The binder covered a surface of the target, an exonuclease domain-containing protein from Actinomycetes, made up of exposed strands, a neighboring helix and nearby loops. A structure prediction model supplied every structure and binding outcome described here, and nothing was measured in an assay.

Target sequence: MADQNAPWTAFRYAVADVEGNGQRPPDLVELAIVLIDDGVIGAPLTWLVKPPSPITPLARRIHGISNEQVASAPPAAEYAAEIGAILEDTIFVAHNAHVDLGVLTRELRGFQPAIVIDTLKLARHRLPGRSSYKLSLLAEELKLATDMPAGSKPHRAAYDALACARLLAHLADGAELADLLNDAKTTSCEGSPDDAAPTLF

Starting design, a 77-residue minibinder: MSLADAIEAVSLTRRREGGRRRARVYIRTRRPEDAEPLARELLRAHGVDPSEIEEIEVSDTFPMPLSFMHIFEVVLR

Co-folded model of the target and the binder:
Amino acid sequence: MADQNAPWTAFRYAVADVEGNGQRPPDLVELAIVLIDDGVIGAPLTWLVKPPSPITPLARRIHGISNEQVASAPPAAEYAAEIGAILEDTIFVAHNAHVDLGVLTRELRGFQPAIVIDTLKLARHRLPGRSSYKLSLLAEELKLATDMPAGSKPHRAAYDALACARLLAHLADGAELADLLNDAKTTSCEGSPDDAAPTLF
Amino acid sequence: MSLADAIEAVSLTRRREGGRRRARVYIRTRRPEDAEPLARELLRAHGVDPSEIEEIEVSDTFPMPLSFMHIFEVVLR
């Protein structure tokens, strides 16, 4: 592994958010990746995906993506090489990361990030005592959503990935990577369902 | 819907190795020939003077039904 005692800004991060079709398990409908390099948060990269099964009405109400919008989109497998190239040499980051990892592992051949940071766990460690660690509430409380790209909306992958990237940078300020990895480990007694937020699809 | 739902990102390192910096440019275009001019425009928008660009070359191109996704590797003075 790289020298994890270096400042967190010395590493490259891929902050991801997925939206699903509402099936169980969910199929990929939208992916966003926000790259952080040298501590600089980039603009979101986004993919719209045609899932093998339709988007449910509940999922559509949450993220606003319709079956008509994805009718001509490629299936997830066609993006695997492109996404793999973008993720090369990055630390994978997501809020409540097991959800995103589950979807991407099923959908993208060869997706297997070596290092993962879960910003939900990191936030619980570094911001103890909050009533909720939902991404939307943390972003509001920490004022991370005040400069979002025009037309972006909560519960879309790009908005949520950018909020998550800003949350990581806020939590990581002054830290070494080793500190982030240690603090994002959970021996925790609680994964509240409210913290996991229904935006996970 | 527009293919100009372009996905654009620049990954720049501030570290110098041998007196040079590196960047990656991620860009989606409708036509492949637009890729390098747009990548150079994105670098300018991110504060890179054109004279700083020592090398720029596409490392990957991924054809999609209505577009092309490109990754450029860039070496800066």
């Amino acid at each position: 592994m790289a020298d994890q005692n270096a400042p967190w800004t010395a590493f490259r991060y891929a902050v991801a958010d997925v939206e699903g079709n509402g099936q169980r398990p969910p199929d990929l409908v939208e992916l966003a990746i926000v790259l952080i390099d040298d501590g600089v948060i980039g603009a979101p990269l986004t993919w719209l995906v045609k899932p093998p099964s339709p988007i449910t009405p509940l999922a559509r109400r949450i993220h606003g993506i319709s079956n008509e919008q994805v009718a001509s989109a490629p299936p997830a497998a066609e993006y695997a090489a492109e996404i793999g190239a973008i993720l090369e040499d990055t630390i994978f980051v997501a809020h409540n990361a097991h959800v995103d990892l589950g979807v991407l592992t099923r959908e993208l051949r060869g997706f297997q990030p070596a290092i993962v940071i879960d910003t939900l766990k990191l936030a619980r460690h570094r911001l103890p005592g909050r009533s909720s660690y939902k991404l939307s509430l943390l972003a509001e409380e920490l004022k991370l959503a005040t400069d979002m790209p025009a037309g972006s909306k909560p519960h879309r992958a790009a908005y949520d990935a950018l909020a998550c990237a800003r949350l990581l940078a806020h939590l990581a300020d002054g830290a070494e990577l080793a500190d982030l990895l240690n603090d994002a480990k959970t021996t925790s007694c609680e994964g509240s369902p409210d913290d996991a937020a229904p935006t996970l699809f | 819907m527009s293919l100009a739902d372009a996905i654009e990102a620049v990954s720049l390192t501030r570290r110098r190795e041998g007196g040079r910096r590196r960047a990656r440019v991620y860009i989606r275009t409708r036509r492949p020939e637009d890729a390098e001019p747009l990548a150079r425009e994105l670098l300018r928008a991110h504060g890179v003077d054109p004279s700083e660009i020592e090398e720029i070359e596409v490392s990957d191109t991924f054809p999609m039904p209505l577009s092309f996704m490109h990754i450029f590797e860039v070496v800066l003075r």

Round 1 put lysine in place of Arg28, a binder strand residue that hydrogen-bonded to the backbone of target Thr46 and formed a salt bridge with target Glu82. The predicted binding outlook was negative, and the variant could not be placed reliably. Lysine kept the charge but probably lacked the reach and branched hydrogen-bond donors to serve both partners.

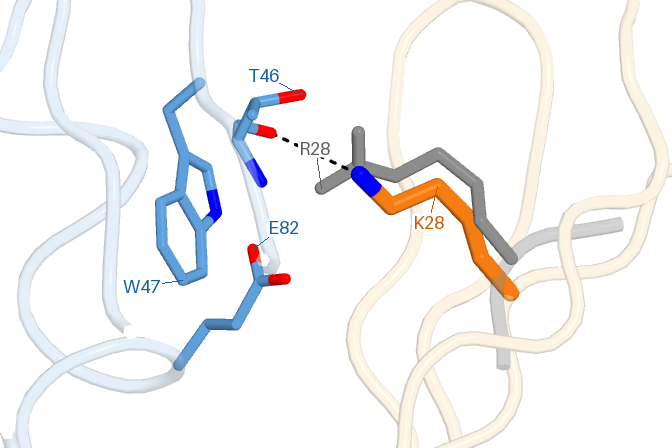
Lysine in place of Arg28 near target Thr46, Trp47 and Glu82, with the old side chain gray, the new one orange and target residues blue. Throughout, dashed lines are the polar contacts of just the one model drawn; the description keeps to bonds found in a majority of the models.

Round 2 combined lysine in place of Arg14 with alanine in place of Tyr26. The loop arginine had formed a salt bridge and a backbone hydrogen bond with target Asp38. The strand tyrosine had hydrogen-bonded to target Arg12 and rested against target Leu35, Leu45 and Ile86. The swap was predicted to leave a weaker binder, with no dependable pose. Losing the ring's hydrophobic contact was a plausible cause, though the lysine may have contributed.

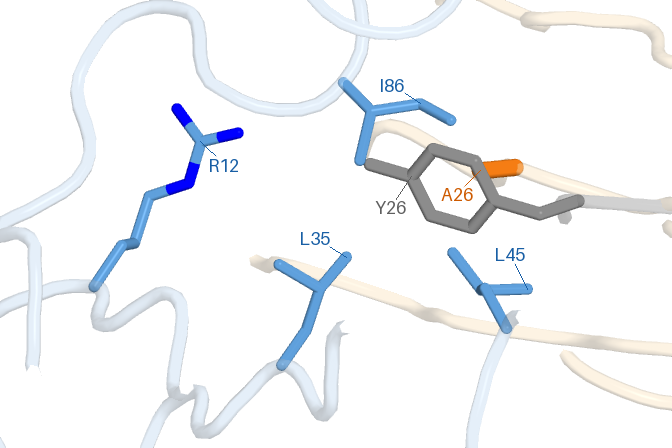
Alanine in place of Tyr26, with target Arg12, Leu35, Leu45 and Ile86.

Round 3 tested glutamate in place of Ser11, which hydrogen-bonded to target Asp37 from the binder's first strand. The variant was computed to be affinity-lowering, and its position was uncertain. A negative charge beside the aspartate probably turned attraction into repulsion.

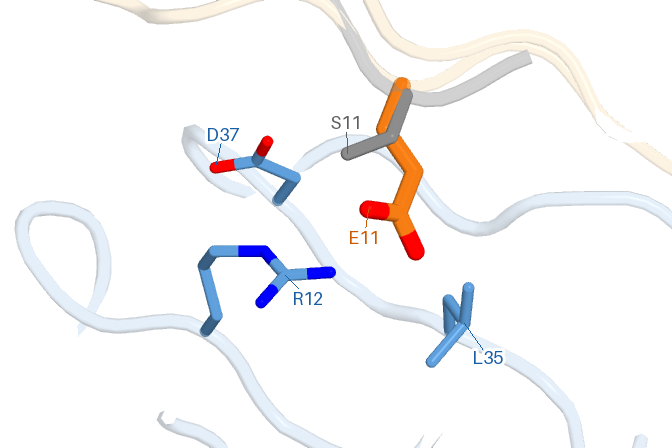
Glutamate in place of Ser11, overlaid on the earlier pose, with target Arg12, Leu35 and Asp37.

Round 4 placed glycine at Tyr26, removing the side chain that spanned target Arg12 and the adjacent hydrophobic patch. Against the running best, still the starting design, modelled binding was weaker, and no credible complex emerged. This single change suggested that the tyrosine mattered in itself, although glycine may also have loosened the strand.

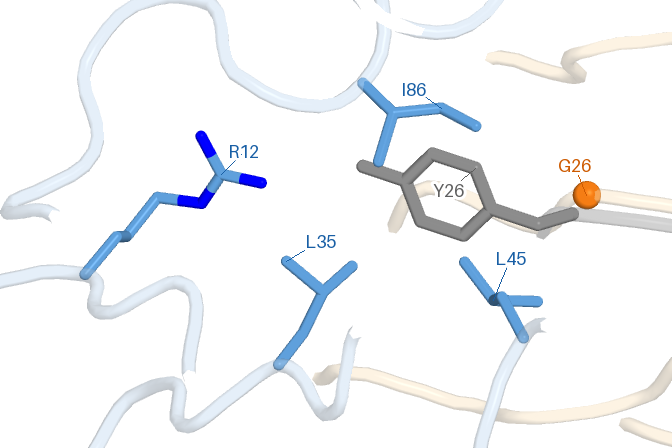
Glycine in place of Tyr26, overlaid on the earlier pose, with target Arg12, Leu35, Leu45 and Ile86.

Round 5 put serine in place of Arg28, the link to target Thr46 and Glu82. This was a predicted downgrade to binding, without a settled pose. Serine was short and uncharged, and together with the lysine result it pointed to a need for arginine's particular length and geometry.

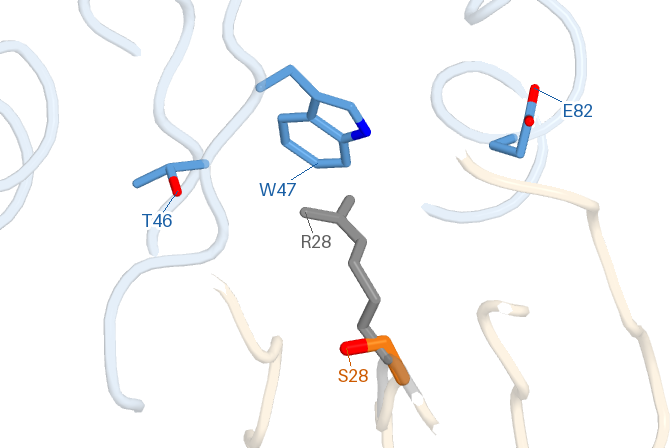
Serine in place of Arg28, with target Thr46, Trp47 and Glu82.

Round 6 introduced tyrosine in place of Val10, a first-strand residue with no consistent target contact. The predicted outlook was positive, and the variant became the running best. The ring reached target Ala43 and the pose shifted. Binder Ser11 traded its hydrogen bond with target Asp37 for one to the backbone of target Ala43 and met target Leu45, which binder Ile7 left. Binder Thr13 gained contact with target Leu35. The larger side chain apparently reached surface that valine could not, reseating the strand.

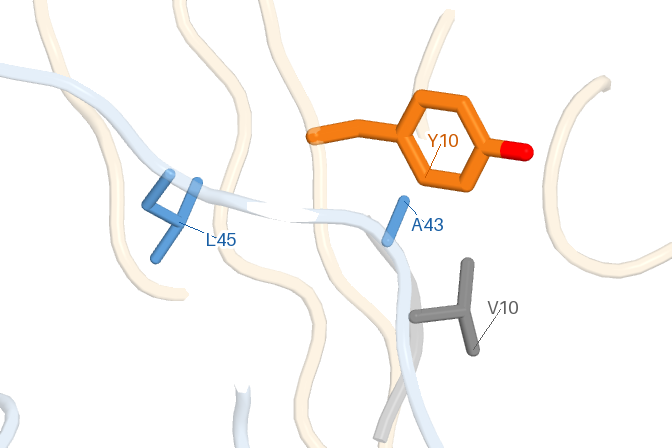
Tyrosine in place of Val10, with the old binder overlaid on the new pose, near target Ala43 and Leu45.

Round 7 brought glutamate in place of Ala4, leucine in place of Ser11 and tyrosine in place of Pro65. Ala4 had no steady partner, Ser11 held its new contacts with target Ala43 and Leu45, and the loop residue Pro65 lay against target Pro74. The swaps were expected to leave a much weaker binder, and no pose could be trusted. Leucine could not make the serine's side-chain hydrogen bond, but the three effects could not be separated.

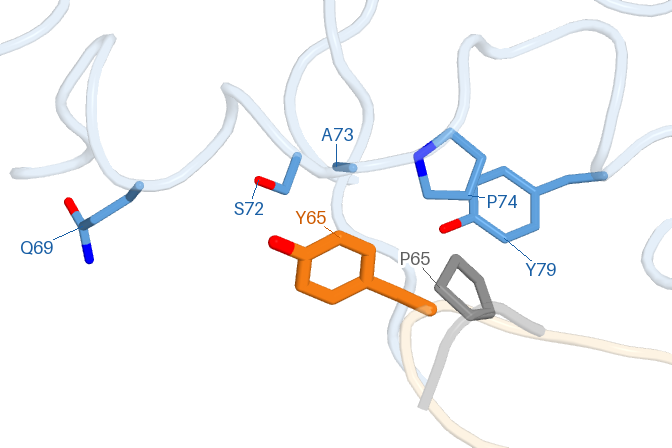
Tyrosine in place of Pro65, overlaid on the earlier pose, with target Gln69, Ser72, Ala73, Pro74 and Tyr79.

Round 8 used leucine in place of Ala9, phenylalanine in place of Tyr10 and lysine in place of Arg15. Ala9 had grazed target Leu45, Tyr10 had contacted target Ala43, and Arg15 had sat near the like-charged target Arg12. The variant was predicted to be strongly affinity-lowering and had no reliable placement. Crowding by leucine or loss of the tyrosine hydroxyl was possible, but the earlier contacts did not explain so large a drop.

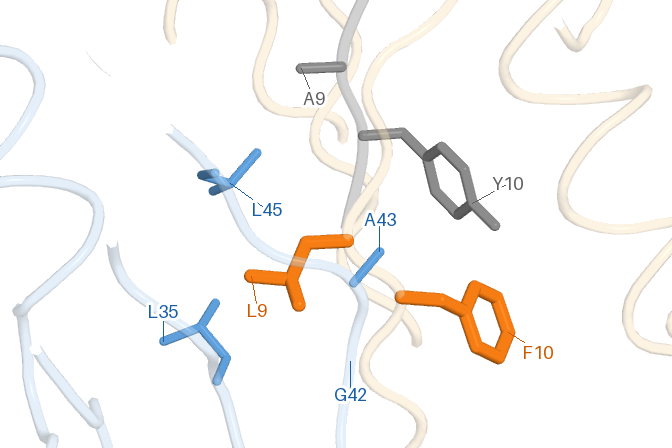
Leucine in place of Ala9 and phenylalanine in place of Tyr10, overlaid on the earlier pose, with target Leu35, Gly42, Ala43 and Leu45.

Round 9 put arginine in place of Ser59, glycine in place of Met64 and tyrosine in place of Pro65. Ser59, on the third strand, had no lasting contact, while Met64 and Pro65 met target Tyr79 and Pro74, respectively. Predicted binding was stronger than that of the running best, and all three changes were kept. Arg59 formed a salt bridge with target Glu88 and a hydrogen bond to the backbone of target Ala85. Gly64 gave up the methionine's contact, and Tyr65 covered target Ser72 and Pro74. The new charge pair and the broader ring could each have helped, with glycine perhaps giving the ring room that it had lacked in round 7.

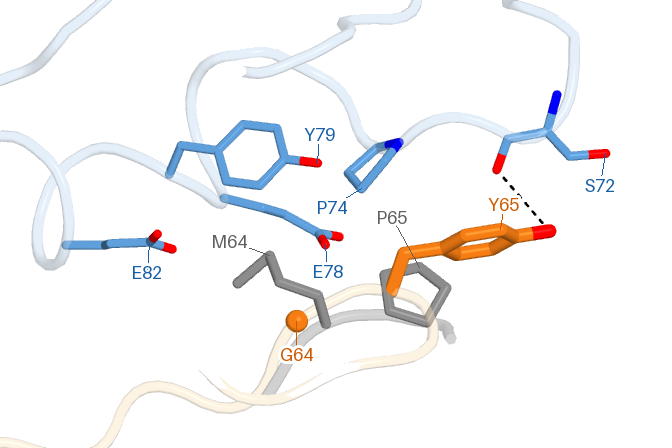
Tyrosine in place of Pro65 and glycine in place of Met64, with target Ser72, Pro74, Glu78, Tyr79 and Glu82.

Round 10 paired leucine in place of Ser11, which still engaged target Ala43 and Leu45, with serine in place of His70, which had no regular target contact. The pair was a computed upgrade to binding and was carried forward. Leu11 only brushed target Asp37, and Ser70 stayed clear of the interface. However, the pose shifted, and binder Glu8 came against target Leu45 and hydrogen-bonded to both the backbone and side chain of target Thr46. Binder Arg24 moved away from the like-charged target Arg12, while binder Tyr26 lost its bond to that arginine and binder Thr13 lost some contact with target Asp37. The gain seemed to come from repositioning, and it showed that leucine at position 11 could be accommodated in this setting.

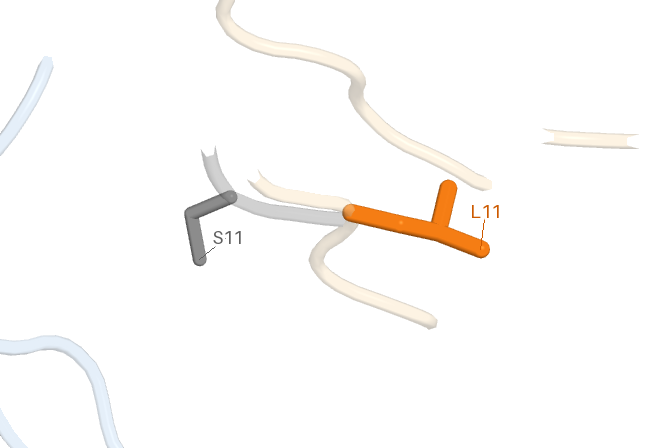
Leucine in place of Ser11, with the old binder overlaid on the new pose and no target residue close enough to draw.

Round 11 tested tryptophan in place of Tyr26, glutamine in place of Arg59 and glutamine in place of Met69. The old residues had covered target Leu35 and Ile86, paired with target Glu88, and leaned on target Glu82, respectively. The predicted outlook was strongly negative, with no well-defined complex. A bulkier ring, a lost salt bridge and a more polar group at position 69 were all plausible causes.

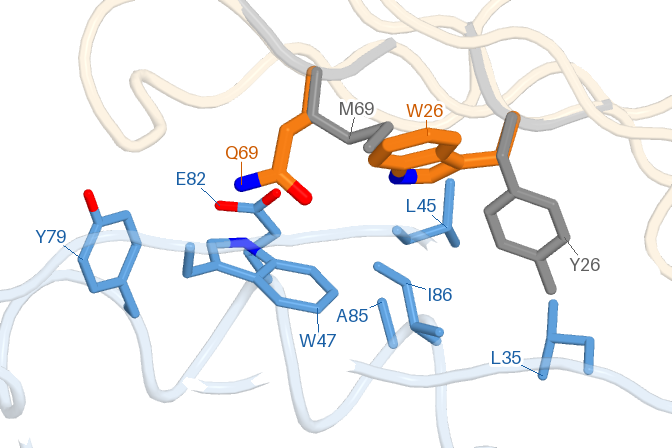
Tryptophan in place of Tyr26 and glutamine in place of Met69, overlaid on the earlier pose, with target residues including Leu35, Leu45, Glu82 and Ile86.

Round 12 combined glutamate in place of Ala4, which lay away from the target, with leucine in place of Met69, the fourth-strand residue against target Glu82. These swaps were predicted to leave a far weaker binder. Glu4 found no partner, and Leu69 touched target Glu82 and Ile86. Elsewhere, binder Tyr10 lost hydrogen bonds to the backbones of target Asp37 and Val40, and binder Thr13 lost its backbone bond with target Arg12. The first strand appeared to have been disturbed, but the local contacts did not reveal which change was responsible.

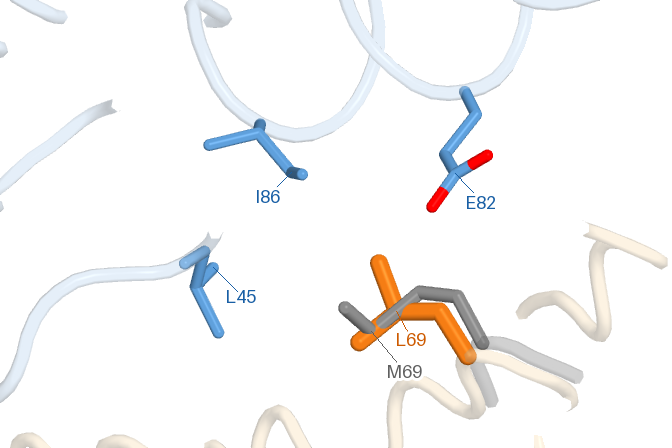
Leucine in place of Met69, with target Leu45, Glu82 and Ile86.

Round 13 introduced alanine in place of Leu12, tyrosine in place of Thr13 and asparagine in place of His46. Leu12 had lain against target Arg12 and Asp37, Thr13 had hydrogen-bonded to both, and the helical His46 had no stable target contact. The variant was modelled as affinity-enhancing and became the running best. Ala12 still met target Asp37, whereas Tyr13 and Asn46 made no steady contact. Binder Tyr10 gained a hydrogen bond to target Asp37 while losing one to target Val40, and binder Tyr26 regained its bond to target Arg12. Binder Arg14 withdrew from that target arginine as binder Arg24 approached it. Less bulk at position 12 may have let the strand settle, though no change was isolated.

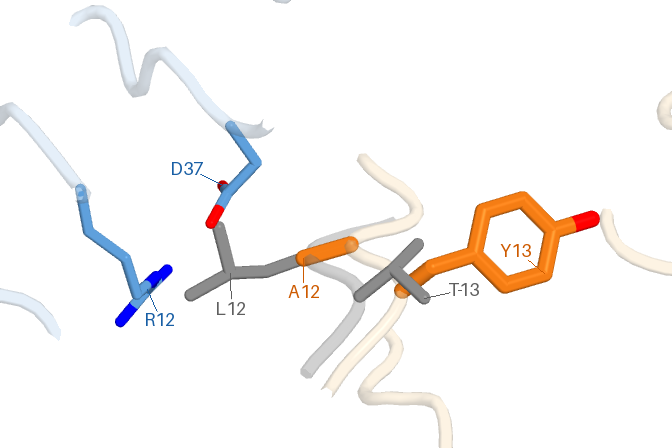
Alanine in place of Leu12 and tyrosine in place of Thr13, with target Arg12 and Asp37.

Round 14 put serine in place of Tyr10, leucine in place of Ala12 and glutamine in place of Gly64. Tyr10 had rested on target Leu35 and Gly42 and hydrogen-bonded to the backbone and side chain of target Asp37. Ala12 had also touched that aspartate, and Gly64 had skimmed target Pro74 and Tyr79. Computed binding was far weaker than that of the running best. Each replacement nevertheless found partners: Ser10 met target Ala43 and Leu45, Leu12 met target Leu35 and Asp37, and Gln64 met target Tyr79 and hydrogen-bonded to target Glu82. However, binder Tyr65 lost target Leu48 and Gln69, binder Arg24 lost a salt bridge with target Glu88, and binder Arg14 returned toward target Arg12. The new contacts apparently could not make up for removing one tyrosine and unsettling another.

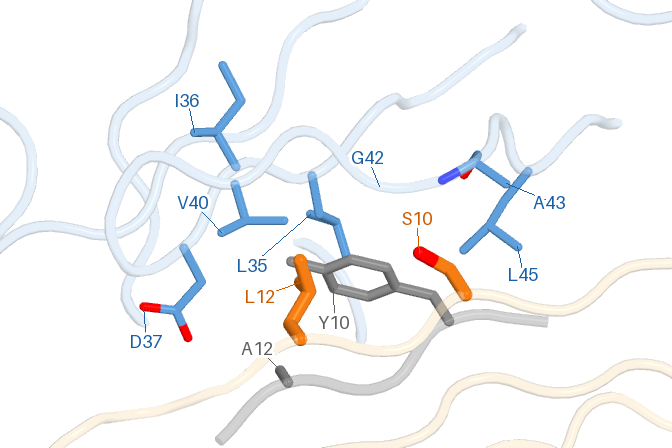
Serine in place of Tyr10 and leucine in place of Ala12, with target residues including Leu35, Asp37, Gly42, Ala43 and Leu45.

Round 15 used lysine in place of both Tyr10 and Arg28, and asparagine in place of Phe62. Tyr10 had engaged target Leu35, Asp37 and Gly42, Arg28 had bridged target Thr46 and Glu82, and Phe62 had covered target Ala81, Glu82 and Ala85 on the helix. The set was a large predicted downgrade to binding and gave no convincing pose. Lysine at position 28 had already fared worse alone, and removing two aromatic rings probably added to the loss.

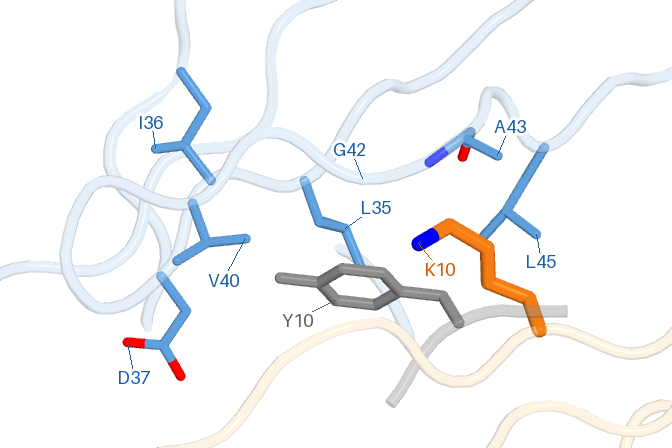
Lysine in place of Tyr10, with target residues including Leu35, Asp37, Val40 and Gly42.

Round 16 tested valine in place of Glu8, asparagine in place of Arg28 and leucine in place of Tyr65. Glu8 and Arg28 had both hydrogen-bonded to target Thr46, with the arginine also paired to target Glu82. Tyr65 had nestled against target Leu48, Ser72, Ala73 and Pro74 and hydrogen-bonded to the backbone of target Gln69. The modelled outlook was sharply negative, and the binder's position was unresolved. Valine and leucine offered no side-chain hydrogen bonds, and asparagine was short and uncharged, so any of the three could have contributed.

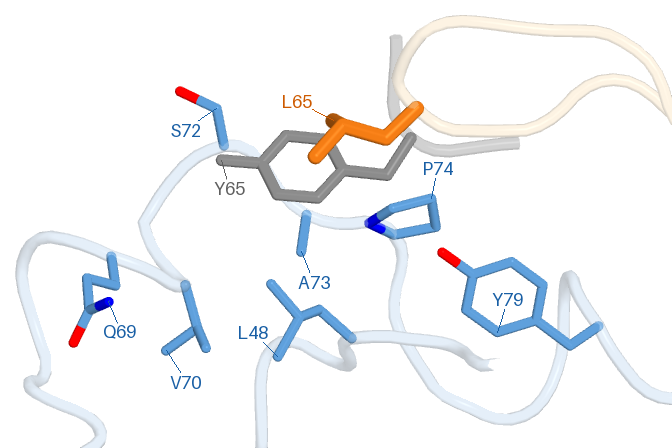
Leucine in place of Tyr65, with target residues including Leu48, Gln69, Ser72, Ala73 and Pro74.

Round 17 restored proline in place of Tyr65, the residue lying between target Leu48 and the stretch from target Gln69 to Pro74. This swap was expected to leave a much weaker binder, and no firm pose was found. Proline had been compatible with the starting complex, so the evolved interface had apparently come to depend on the tyrosine's broad ring and hydroxyl.

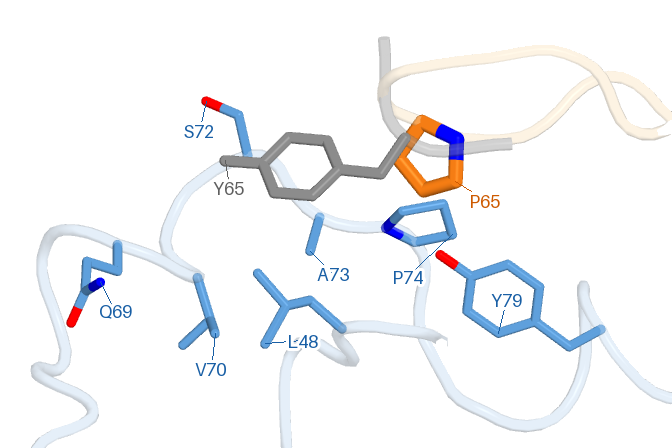
Proline in place of Tyr65, overlaid on the earlier pose, with target residues including Leu48, Gln69, Ser72, Ala73 and Pro74.

Round 18 combined lysine in place of Glu8, which lay along target Leu45 and hydrogen-bonded to target Thr46, with asparagine in place of Asp60, which only glanced off target Ala85. The variant was predicted to be markedly affinity-lowering and could not be positioned with confidence. The charge reversal was the likelier cause, since lysine could not accept hydrogen bonds as glutamate did, but it was not tested alone.

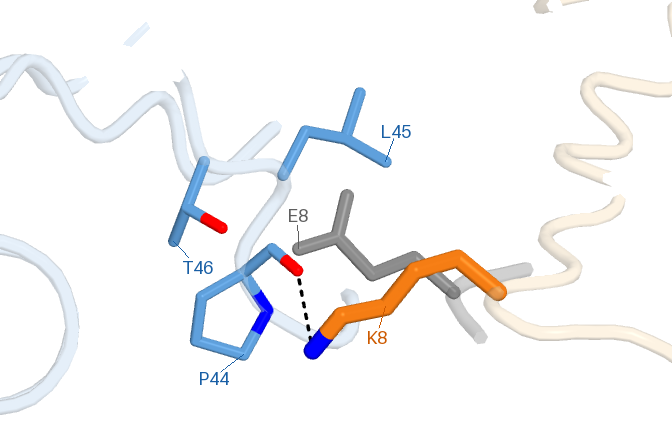
Lysine in place of Glu8, with target Pro44, Leu45 and Thr46.

The best design overall came from round 13 and carried the changes from rounds 6, 9, 10 and 13. Its predicted binding was far better than that of the starting design, and its interface was modelled with confidence.

Final design: MSLADAIEAYLAYRRREGGRRRARVYIRTRRPEDAEPLARELLRANGVDPSEIEEIEVRDTFPGYLSFMSIFEVVLR

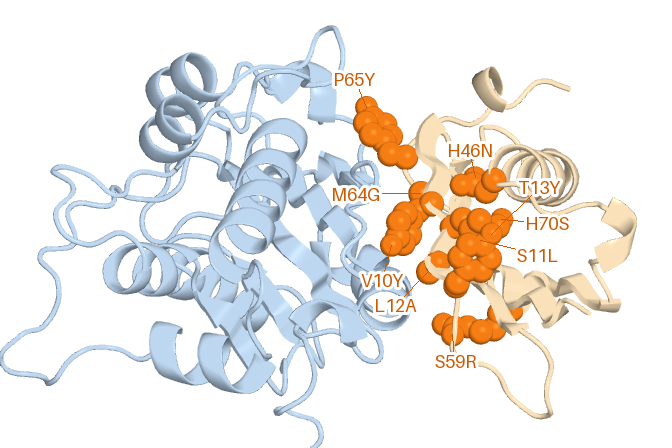
The final complex, with the target pale blue, the binder pale orange and side chains that differed from the start as orange spheres.

The predictions favored tyrosines at three binder positions, each combining a broad ring with a hydrogen bond. Tyr10 engaged target Leu35, Gly42 and Asp37, Tyr26 engaged target Leu35, Ile86 and Arg12, and Tyr65 engaged target Leu48 and the stretch from target Gln69 to Pro74. They also favored arginine at position 28 to bridge target Thr46 and Glu82. Single changes supported these four choices. Less directly, the predictions favored glutamate at position 8 to bond with target Thr46, arginine at 59 facing target Glu88, nonpolar Phe62 and Met69 against the target helix, and small residues at 12 and 64. They disfavored stripping away the tyrosine rings, substituting even lysine for Arg28, and placing an acidic side chain at position 11 beside target Asp37.